The target is a helix-turn-helix protein from Bacteroidota.

Target sequence: MNTFGQKLKSGRDAKGFSQAELARRISSHHSIIGKYERDEVKPTIDVVKKLADVLETTVGYLLGETEDRELLKDPSMMKRLNDIAKFPEQDKVCILYALDAMINNVKLKAI

Starting minibinder sequence: SAERERRLIIIGAIVGSGLELFDWLIRNTKHKKLLAKYKKKFLAAAQKLSEEFLADPEPDAPMVFAKKVAAAFFKQVTKFEKEAQ

Folding the sequences together gives this model.
Amino acid sequence: MNTFGQKLKSGRDAKGFSQAELARRISSHHSIIGKYERDEVKPTIDVVKKLADVLETTVGYLLGETEDRELLKDPSMMKRLNDIAKFPEQDKVCILYALDAMINNVKLKAI
Amino acid sequence: SAERERRLIIIGAIVGSGLELFDWLIRNTKHKKLLAKYKKKFLAAAQKLSEEFLADPEPDAPMVFAKKVAAAFFKQVTKFEKEAQ
């Protein structure tokens, strides 16, 4: 589970922005970006909206409302999960065991 | 046979899920070529395990297969992490 600051840093790194560049794009001082990324200060919702826009992500992602968002919203994975739901119960036991084990392994890597 | 078809469906569900999780990891890492190497190793291991599963007469063969594929998945992701260091 990533904090707000960890998600902010990850999004900034994905865009290739320095803290100074991100601050410039939201008309703020670079030192406050560092404080946000270290979870020392919580930005206002208006600032979170600006950050989401600049980083091309969502307010929900930054605030943790969609923590499993990317994995569970992957179209191929969602189709797989829907297909598995239709299996006879006895087959689902072994399938869900393997799936749960592998998903938990991936979740640990995403932190 | 009907049992063989059932087992092929189970293989597709389990191995397919592992491959989809590798694809998700590849989209979310800068070490794409390295992770793709370990996806291939997982697939090779899963193919061998699938052949063993199809030939296994025991009633618990599906759960044994599920455990072995999950272990193979974990092994390759762990190796990726150590090499990406």
């Amino acid at each position: 589970m990533n904090t707000f600051g960890q998600k902010l840093k990850s999004g900034r790194d994905a865009k290739g922005f320095s803290q100074a560049e991100l601050a410039r794009r939201i008309s703020s001082h670079h030192s406050i970006i560092g404080k946000y990324e270290r979870d020392e200060v919580k930005p206002t919702i208006d600032v979170v909206k600006k950050l989401a826009d600049v980083l091309e992500t969502t307010v929900g992602y930054l605030l943790g409302e969609t923590e499993d968002r990317e994995l569970l919203k992957d179209p191929s994975m969602m189709k797989r999960l829907n297909d598995i739901a239709k299996f006879p119960e006895q087959d689902k036991v072994c399938i869900l065991y393997a799936l749960d084990a592998m998903i938990n392994n991936v979740k640990l890597k995403a932190i | 046979s009907a049992e063989r078809e059932r087992r092929l469906i189970i293989i597709g569900a389990i191995v397919g899920s592992g491959l989809e999780l590798f694809d998700w990891l590849i989209r979310n890492t800068k070490h794409k070529k390295l992770l793709a190497k370990y996806k291939k190793k997982f697939l090779a291991a899963a193919q061998k395990l699938s052949e063993e599963f199809l030939a296994d007469p025991e009633p618990d063969a599906p759960m044994v297969f599920a455990k072995k594929v999950a272990a193979a998945f974990f092994k390759q992701v762990t190796k990726f992490e150590k090499e990406a260091q």

All structures and outcomes here are computed, not measured in an experiment.

## Round 1: P62F

Compared with the starting design, our first parent, P62F is predicted to bind worse. P62, in binder helix 3, rests against target C94. The variant cannot be placed reliably on the target, perhaps because a bulky ring does not fit where compact proline does. The parent stays.

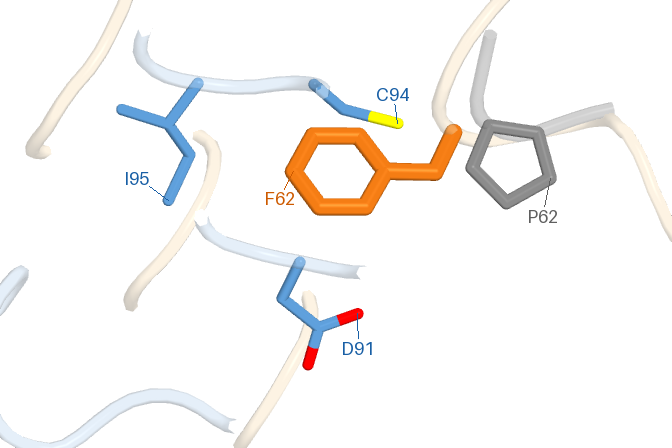
P62F near target D91, C94 and I95, with the old side chain in gray, the new one in orange and target residues in blue. Dashes in these pictures mark polar contacts in a single prediction; the description keeps to bonds found in a majority of the models.

## Round 2: I10R+G12A+L21Y+A66D

Introduced together, I10R+G12A+L21Y+A66D are a large setback for predicted binding. In the parent, I10 touches target D91, C94 and I95, while L21 nestles among target L71, M77, M102, I103 and V106. Binder A66 meets target C94, and G12 only grazes target R80.

No dependable pose emerges. Putting charges and a larger, more polar ring into mostly hydrophobic contacts is a likely cause, though no single change can be blamed. All four are dropped.

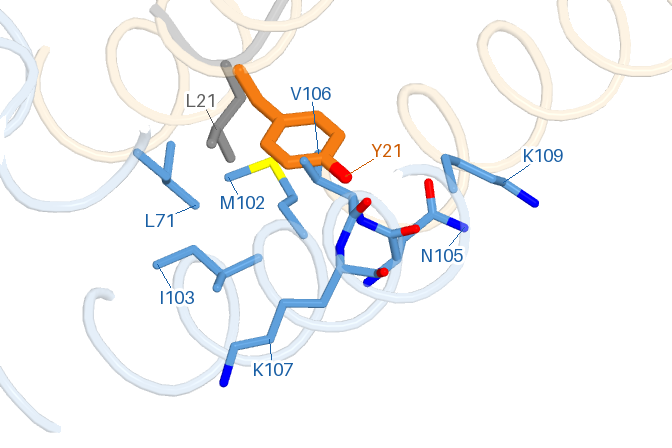
L21Y overlaid on the parent's pose, with target L71, M102, I103, V106 and their neighbors.

## Round 3: F73I

F73I seems to diminish predicted affinity sharply. The parent's F73 lies against target M102, N105 and V106, and the variant has no convincing placement. Isoleucine is also hydrophobic, so shape probably matters: a branched chain may not cover this surface as a flat ring does. F73 stays.

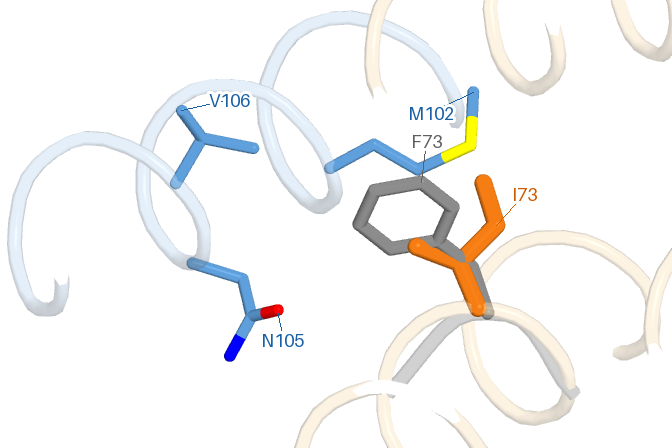
F73I overlaid on the parent's pose, with target M102, N105 and V106.

## Round 4: I10S

Modelling says I10S weakens the interface. Binder I10 packs against target D91, C94 and I95, whereas the serine variant's position is uncertain. A small, polar side chain probably leaves this largely nonpolar patch poorly covered. The change is dropped.

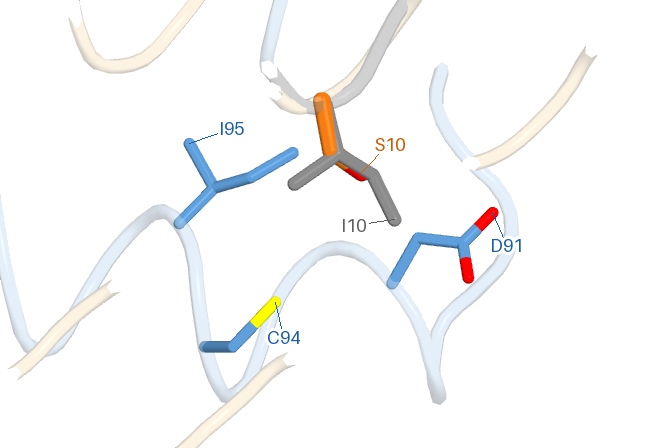
I10S overlaid on the parent's pose, with target D91, C94 and I95.

## Round 5: E20D

Against the parent, E20D is predicted to be better. Binder E20 forms a salt bridge with target R80 and touches S76 and M77, but also sits near the target's negatively charged D74. The shorter D20 keeps only the salt bridge, so relief of charge repulsion may explain the gain. Elsewhere, binder F80 picks up a contact with target I111. This variant becomes the parent.

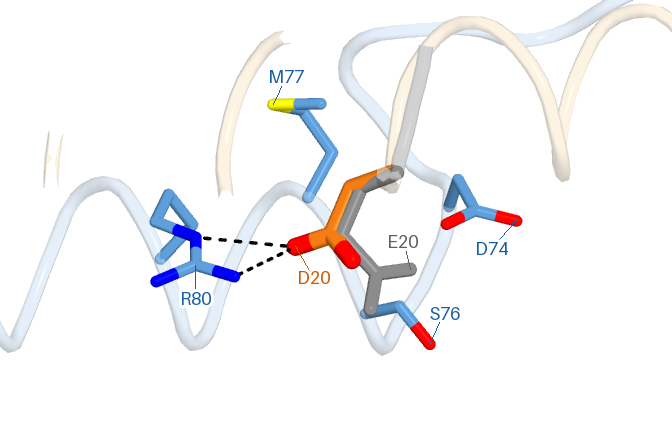
E20D with target D74, S76, M77 and R80.

## Round 6: G16D+N28R+M63I+E81A

In this binder, G16D+N28R+M63I+E81A is a setback for predicted binding. The parent's G16 makes a backbone hydrogen bond to target R80, and its N28 just brushes target R69. Binder M63 covers target V93, C94 and Y97, and binder E81 forms a salt bridge with target K109.

Alanine cannot keep that bridge, which may contribute, but without a trustworthy pose the cause remains open. None of the four is kept.

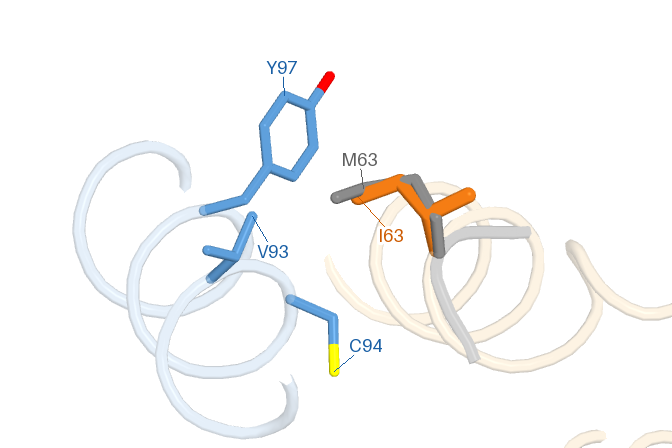
M63I with target V93, C94 and Y97.

## Round 7: L25M

L25M appears to leave predicted affinity about where it is. The parent's L25 touches target V106 and I111. Methionine keeps only V106, and binder F80 also loses I111. This suggests that either hydrophobic side chain serves and that the I111 contacts add little. The parent stays.

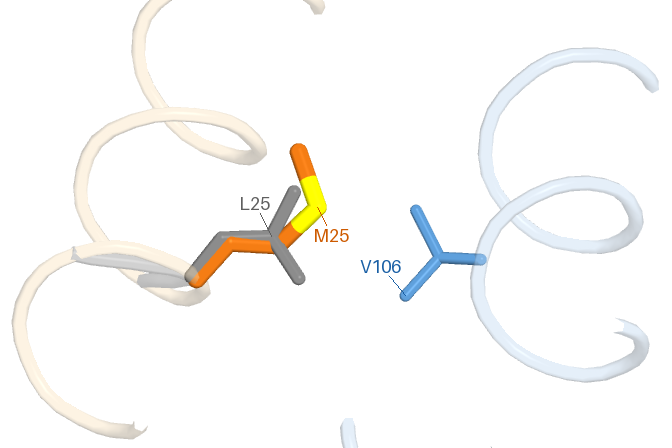
L25M beside target V106, with the parent overlaid on the variant's pose.

## Round 8: A66I

According to the model, A66I greatly weakens the interface. Binder A66 sets its lone methyl group against target C94, and the isoleucine variant finds no reliable fit. The gap is probably too narrow for a larger side chain. A66 is retained.

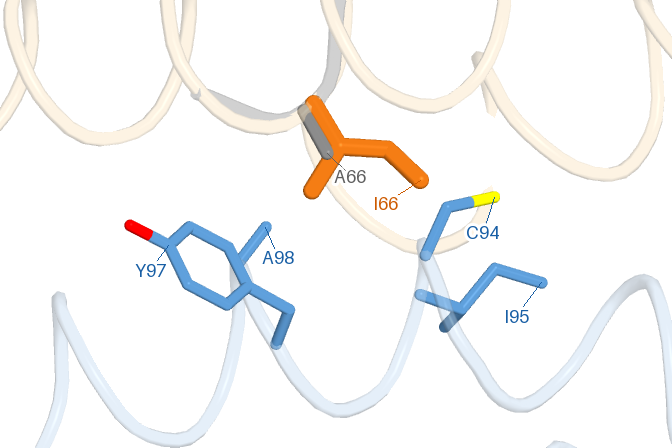
A66I overlaid on the parent's pose, with target C94, I95, Y97 and A98.

## Round 9: L25M+K67R+F73H+F74K

Relative to the parent, L25M+K67R+F73H+F74K is predicted to bind better. Binder H73 keeps a ring against target M102, gives up V106 and now hydrogen-bonds to N105. Binder A70 gains a backbone hydrogen bond to the same asparagine. Like the residues they replace, R67 and K74 lean on target Y97 and N105, respectively. M25 keeps target V106, while both it and binder F80 lose target I111.

Satisfying the polar amide of target N105 is a plausible source of the gain, but no one change can take the credit. All four pass into the new parent.

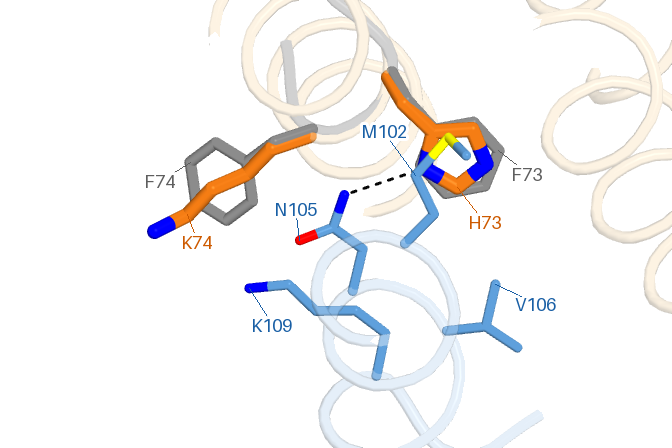
F73H+F74K with target M102, N105, V106 and K109.

## Round 10: G16D+L21W+R27K+N28L

Added to the new parent, G16D+L21W+R27K+N28L is a severe setback for computed binding. Beforehand, binder L21 fills the hydrophobic patch around target M77 and M102, the G16 backbone bonds to target R80, and R27 pairs with target D74. Binder N28 has no consistent partner.

The variant's placement is unresolved. Tryptophan may overfill the leucine site, as tyrosine may in round 2, but neither is tested alone. The set is dropped.

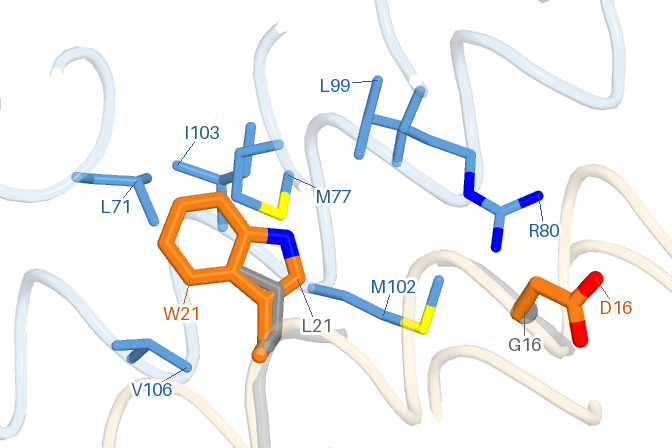
L21W+G16D overlaid on the parent's pose, with target L71, M77, R80, M102 and their neighbors.

## Round 11: H73G

H73G seems to cut modelled affinity steeply. Binder H73 packs against target M102 and hydrogen-bonds to N105. Glycine has no side chain for either job and also tends to loosen helices, which may be why no clear pose is found. H73 stays.

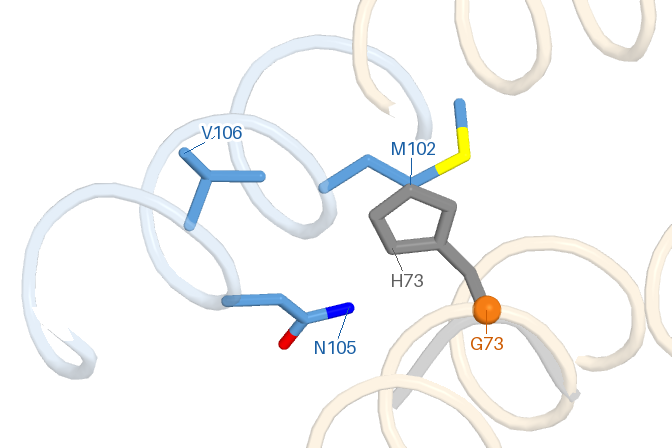
H73G overlaid on the parent's pose, with target M102, N105 and V106.

## Round 12: A66V

The model has A66V weakening the interface by a wide margin. Valine keeps alanine's contact with target C94 and adds A98. However, binder P62 loses target C94, and binder M63 loses target V93 and Y97. The extra bulk appears to lever this part of helix 3 away, consistent with A66I. The change is dropped.

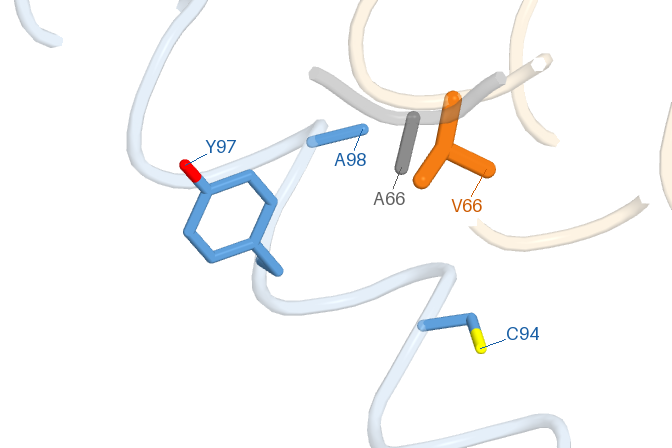
A66V with target C94, Y97 and A98.

## Round 13: D20K+R27H+R67E+E81H

Set against the parent, D20K+R27H+R67E+E81H is predicted to be worse. Binder position 20 trades its salt bridge with target R80 for one with D74, adding a hydrogen bond to S76 and contact with M77. H27 loses arginine's bridge to target D74, while E67 and H81 still touch target Y97 and K109, respectively.

Binder S17 also loses target R80, and binder W24 loses target E70 and D74. These losses may outweigh the new contacts, though the four effects cannot be separated. The parent stays.

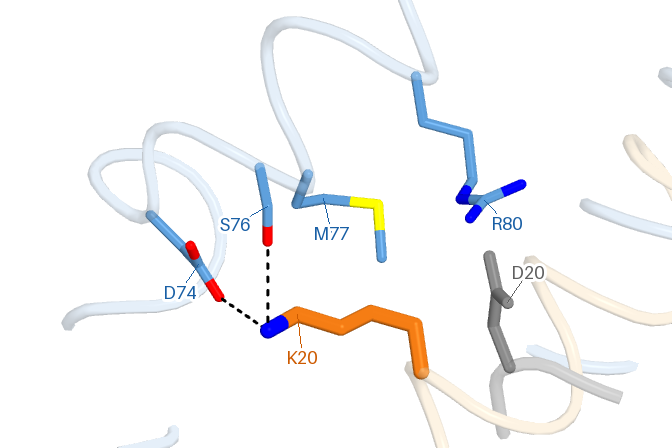
D20K with target D74, S76, M77 and R80.

## Round 14: R27Y

Introduced alone, R27Y is a setback for expected binding. Binder R27 forms a salt bridge with target D74, which neutral tyrosine cannot replace. Y27 instead touches target K49, outside the usual site, suggesting a shifted pose. The charge pair probably helps hold helix 1 in place, and R27 is retained.

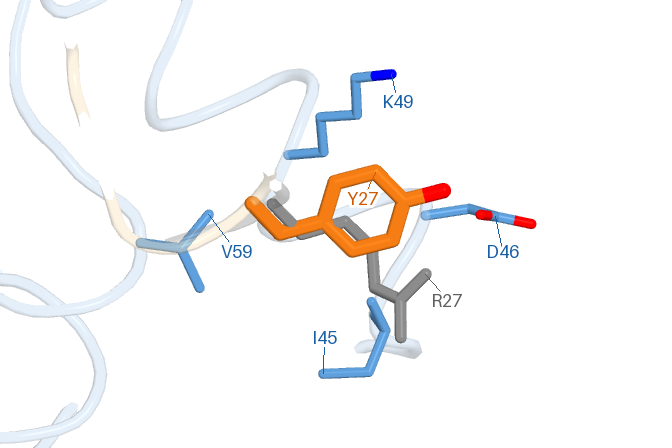
R27Y near target I45, D46, K49 and V59, with the parent overlaid on the variant's pose.

## Round 15: I9K

I9K seems to enhance predicted affinity. Both side chains lie against target F87, so the contacts do not explain the gain. Lysine may offer its hydrocarbon stem to the ring while its charge suits the nearby acidic target surface, but no new salt bridge appears. This variant becomes the parent.

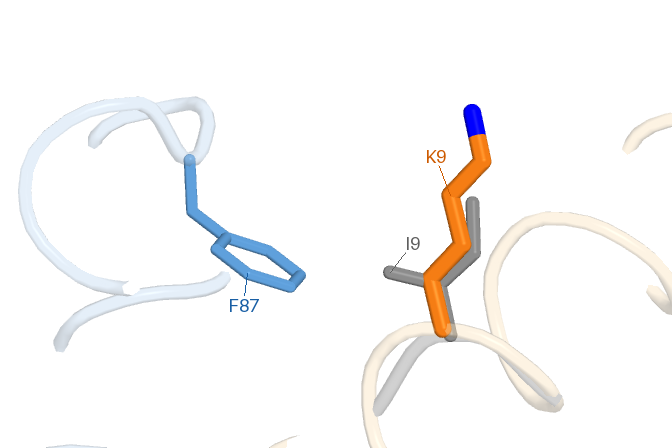
I9K with target F87.

## Round 16: M63I

Modelling says M63I leaves the interface about as strong as the parent's. Isoleucine keeps methionine's contacts with target C94 and Y97 but loses V93, which therefore looks dispensable. The setback in round 6 probably involves the other changes, although that parent differs. M63 stays.

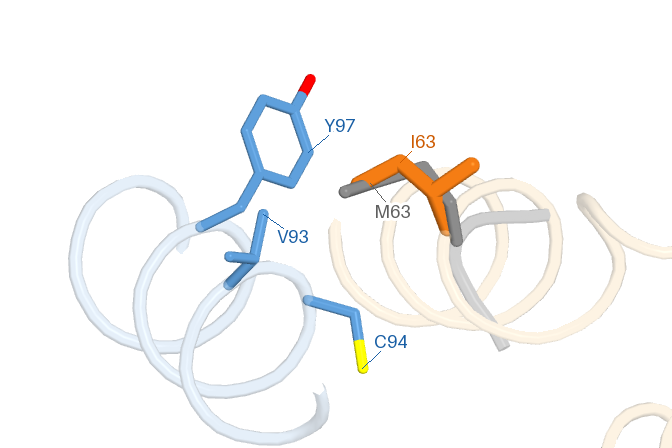
M63I with target V93, C94 and Y97.

## Round 17: K9R

Compared with the parent, K9R is predicted to be roughly equivalent. Arginine rests on target F87 as lysine does, and binder W24 loses target E70 at no evident cost. Either long, positive side chain seems to suit the position. K9 is retained.

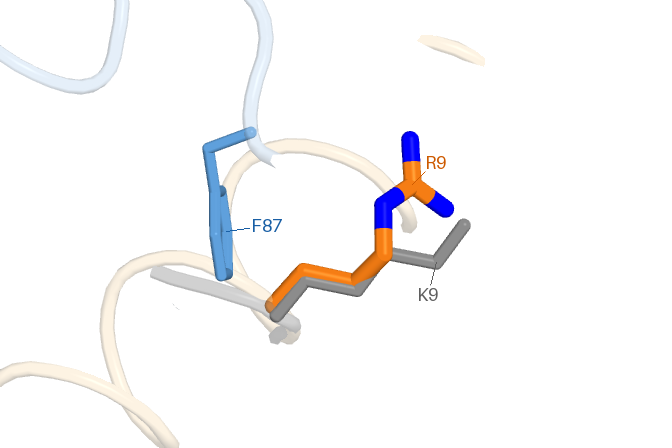
K9R with target F87.

## The best design

The best design is the round 15 variant, which differs from the start by I9K+E20D+L25M+K67R+F73H+F74K. It is predicted to bind far better than the start, with a confidently modelled interface.

Final sequence: SAERERRLKIIGAIVGSGLDLFDWMIRNTKHKKLLAKYKKKFLAAAQKLSEEFLADPEPDAPMVFARKVAAAHKKQVTKFEKEAQ

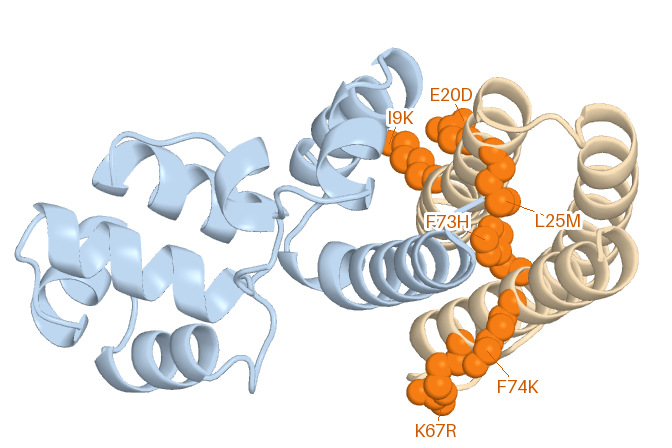
The whole final complex, with the target in pale blue, the binder in pale orange and side chains that differ from the start as orange spheres.

## What this target wants

On binder helix 1, the predictions favor a hydrophobic center: I10, A13 and I14 around target I95, and L21, W24 and leucine or methionine at 25 around target V106. Of these, only positions 10 and 25 are tested alone. Charged binder residues flank that center, with a short acid at 20 for target R80, arginine at 27 for target D74, and lysine or arginine at 9 beside target F87.

On helix 3, they favor compact P62 and A66 against target C94, with methionine or isoleucine at 63 against target Y97. Binder position 73 does best with a ring over target M102, and histidine there can also hydrogen-bond to target N105. The best design also keeps E81 paired with target K109.

The predictions argue most strongly against enlarging binder A66 or removing the ring at 73. They also disfavor phenylalanine at 62, serine at 10 and loss of the salt bridge at 27. Large aromatics at 21 and aspartate at 16 are suspect, but appear only alongside other changes.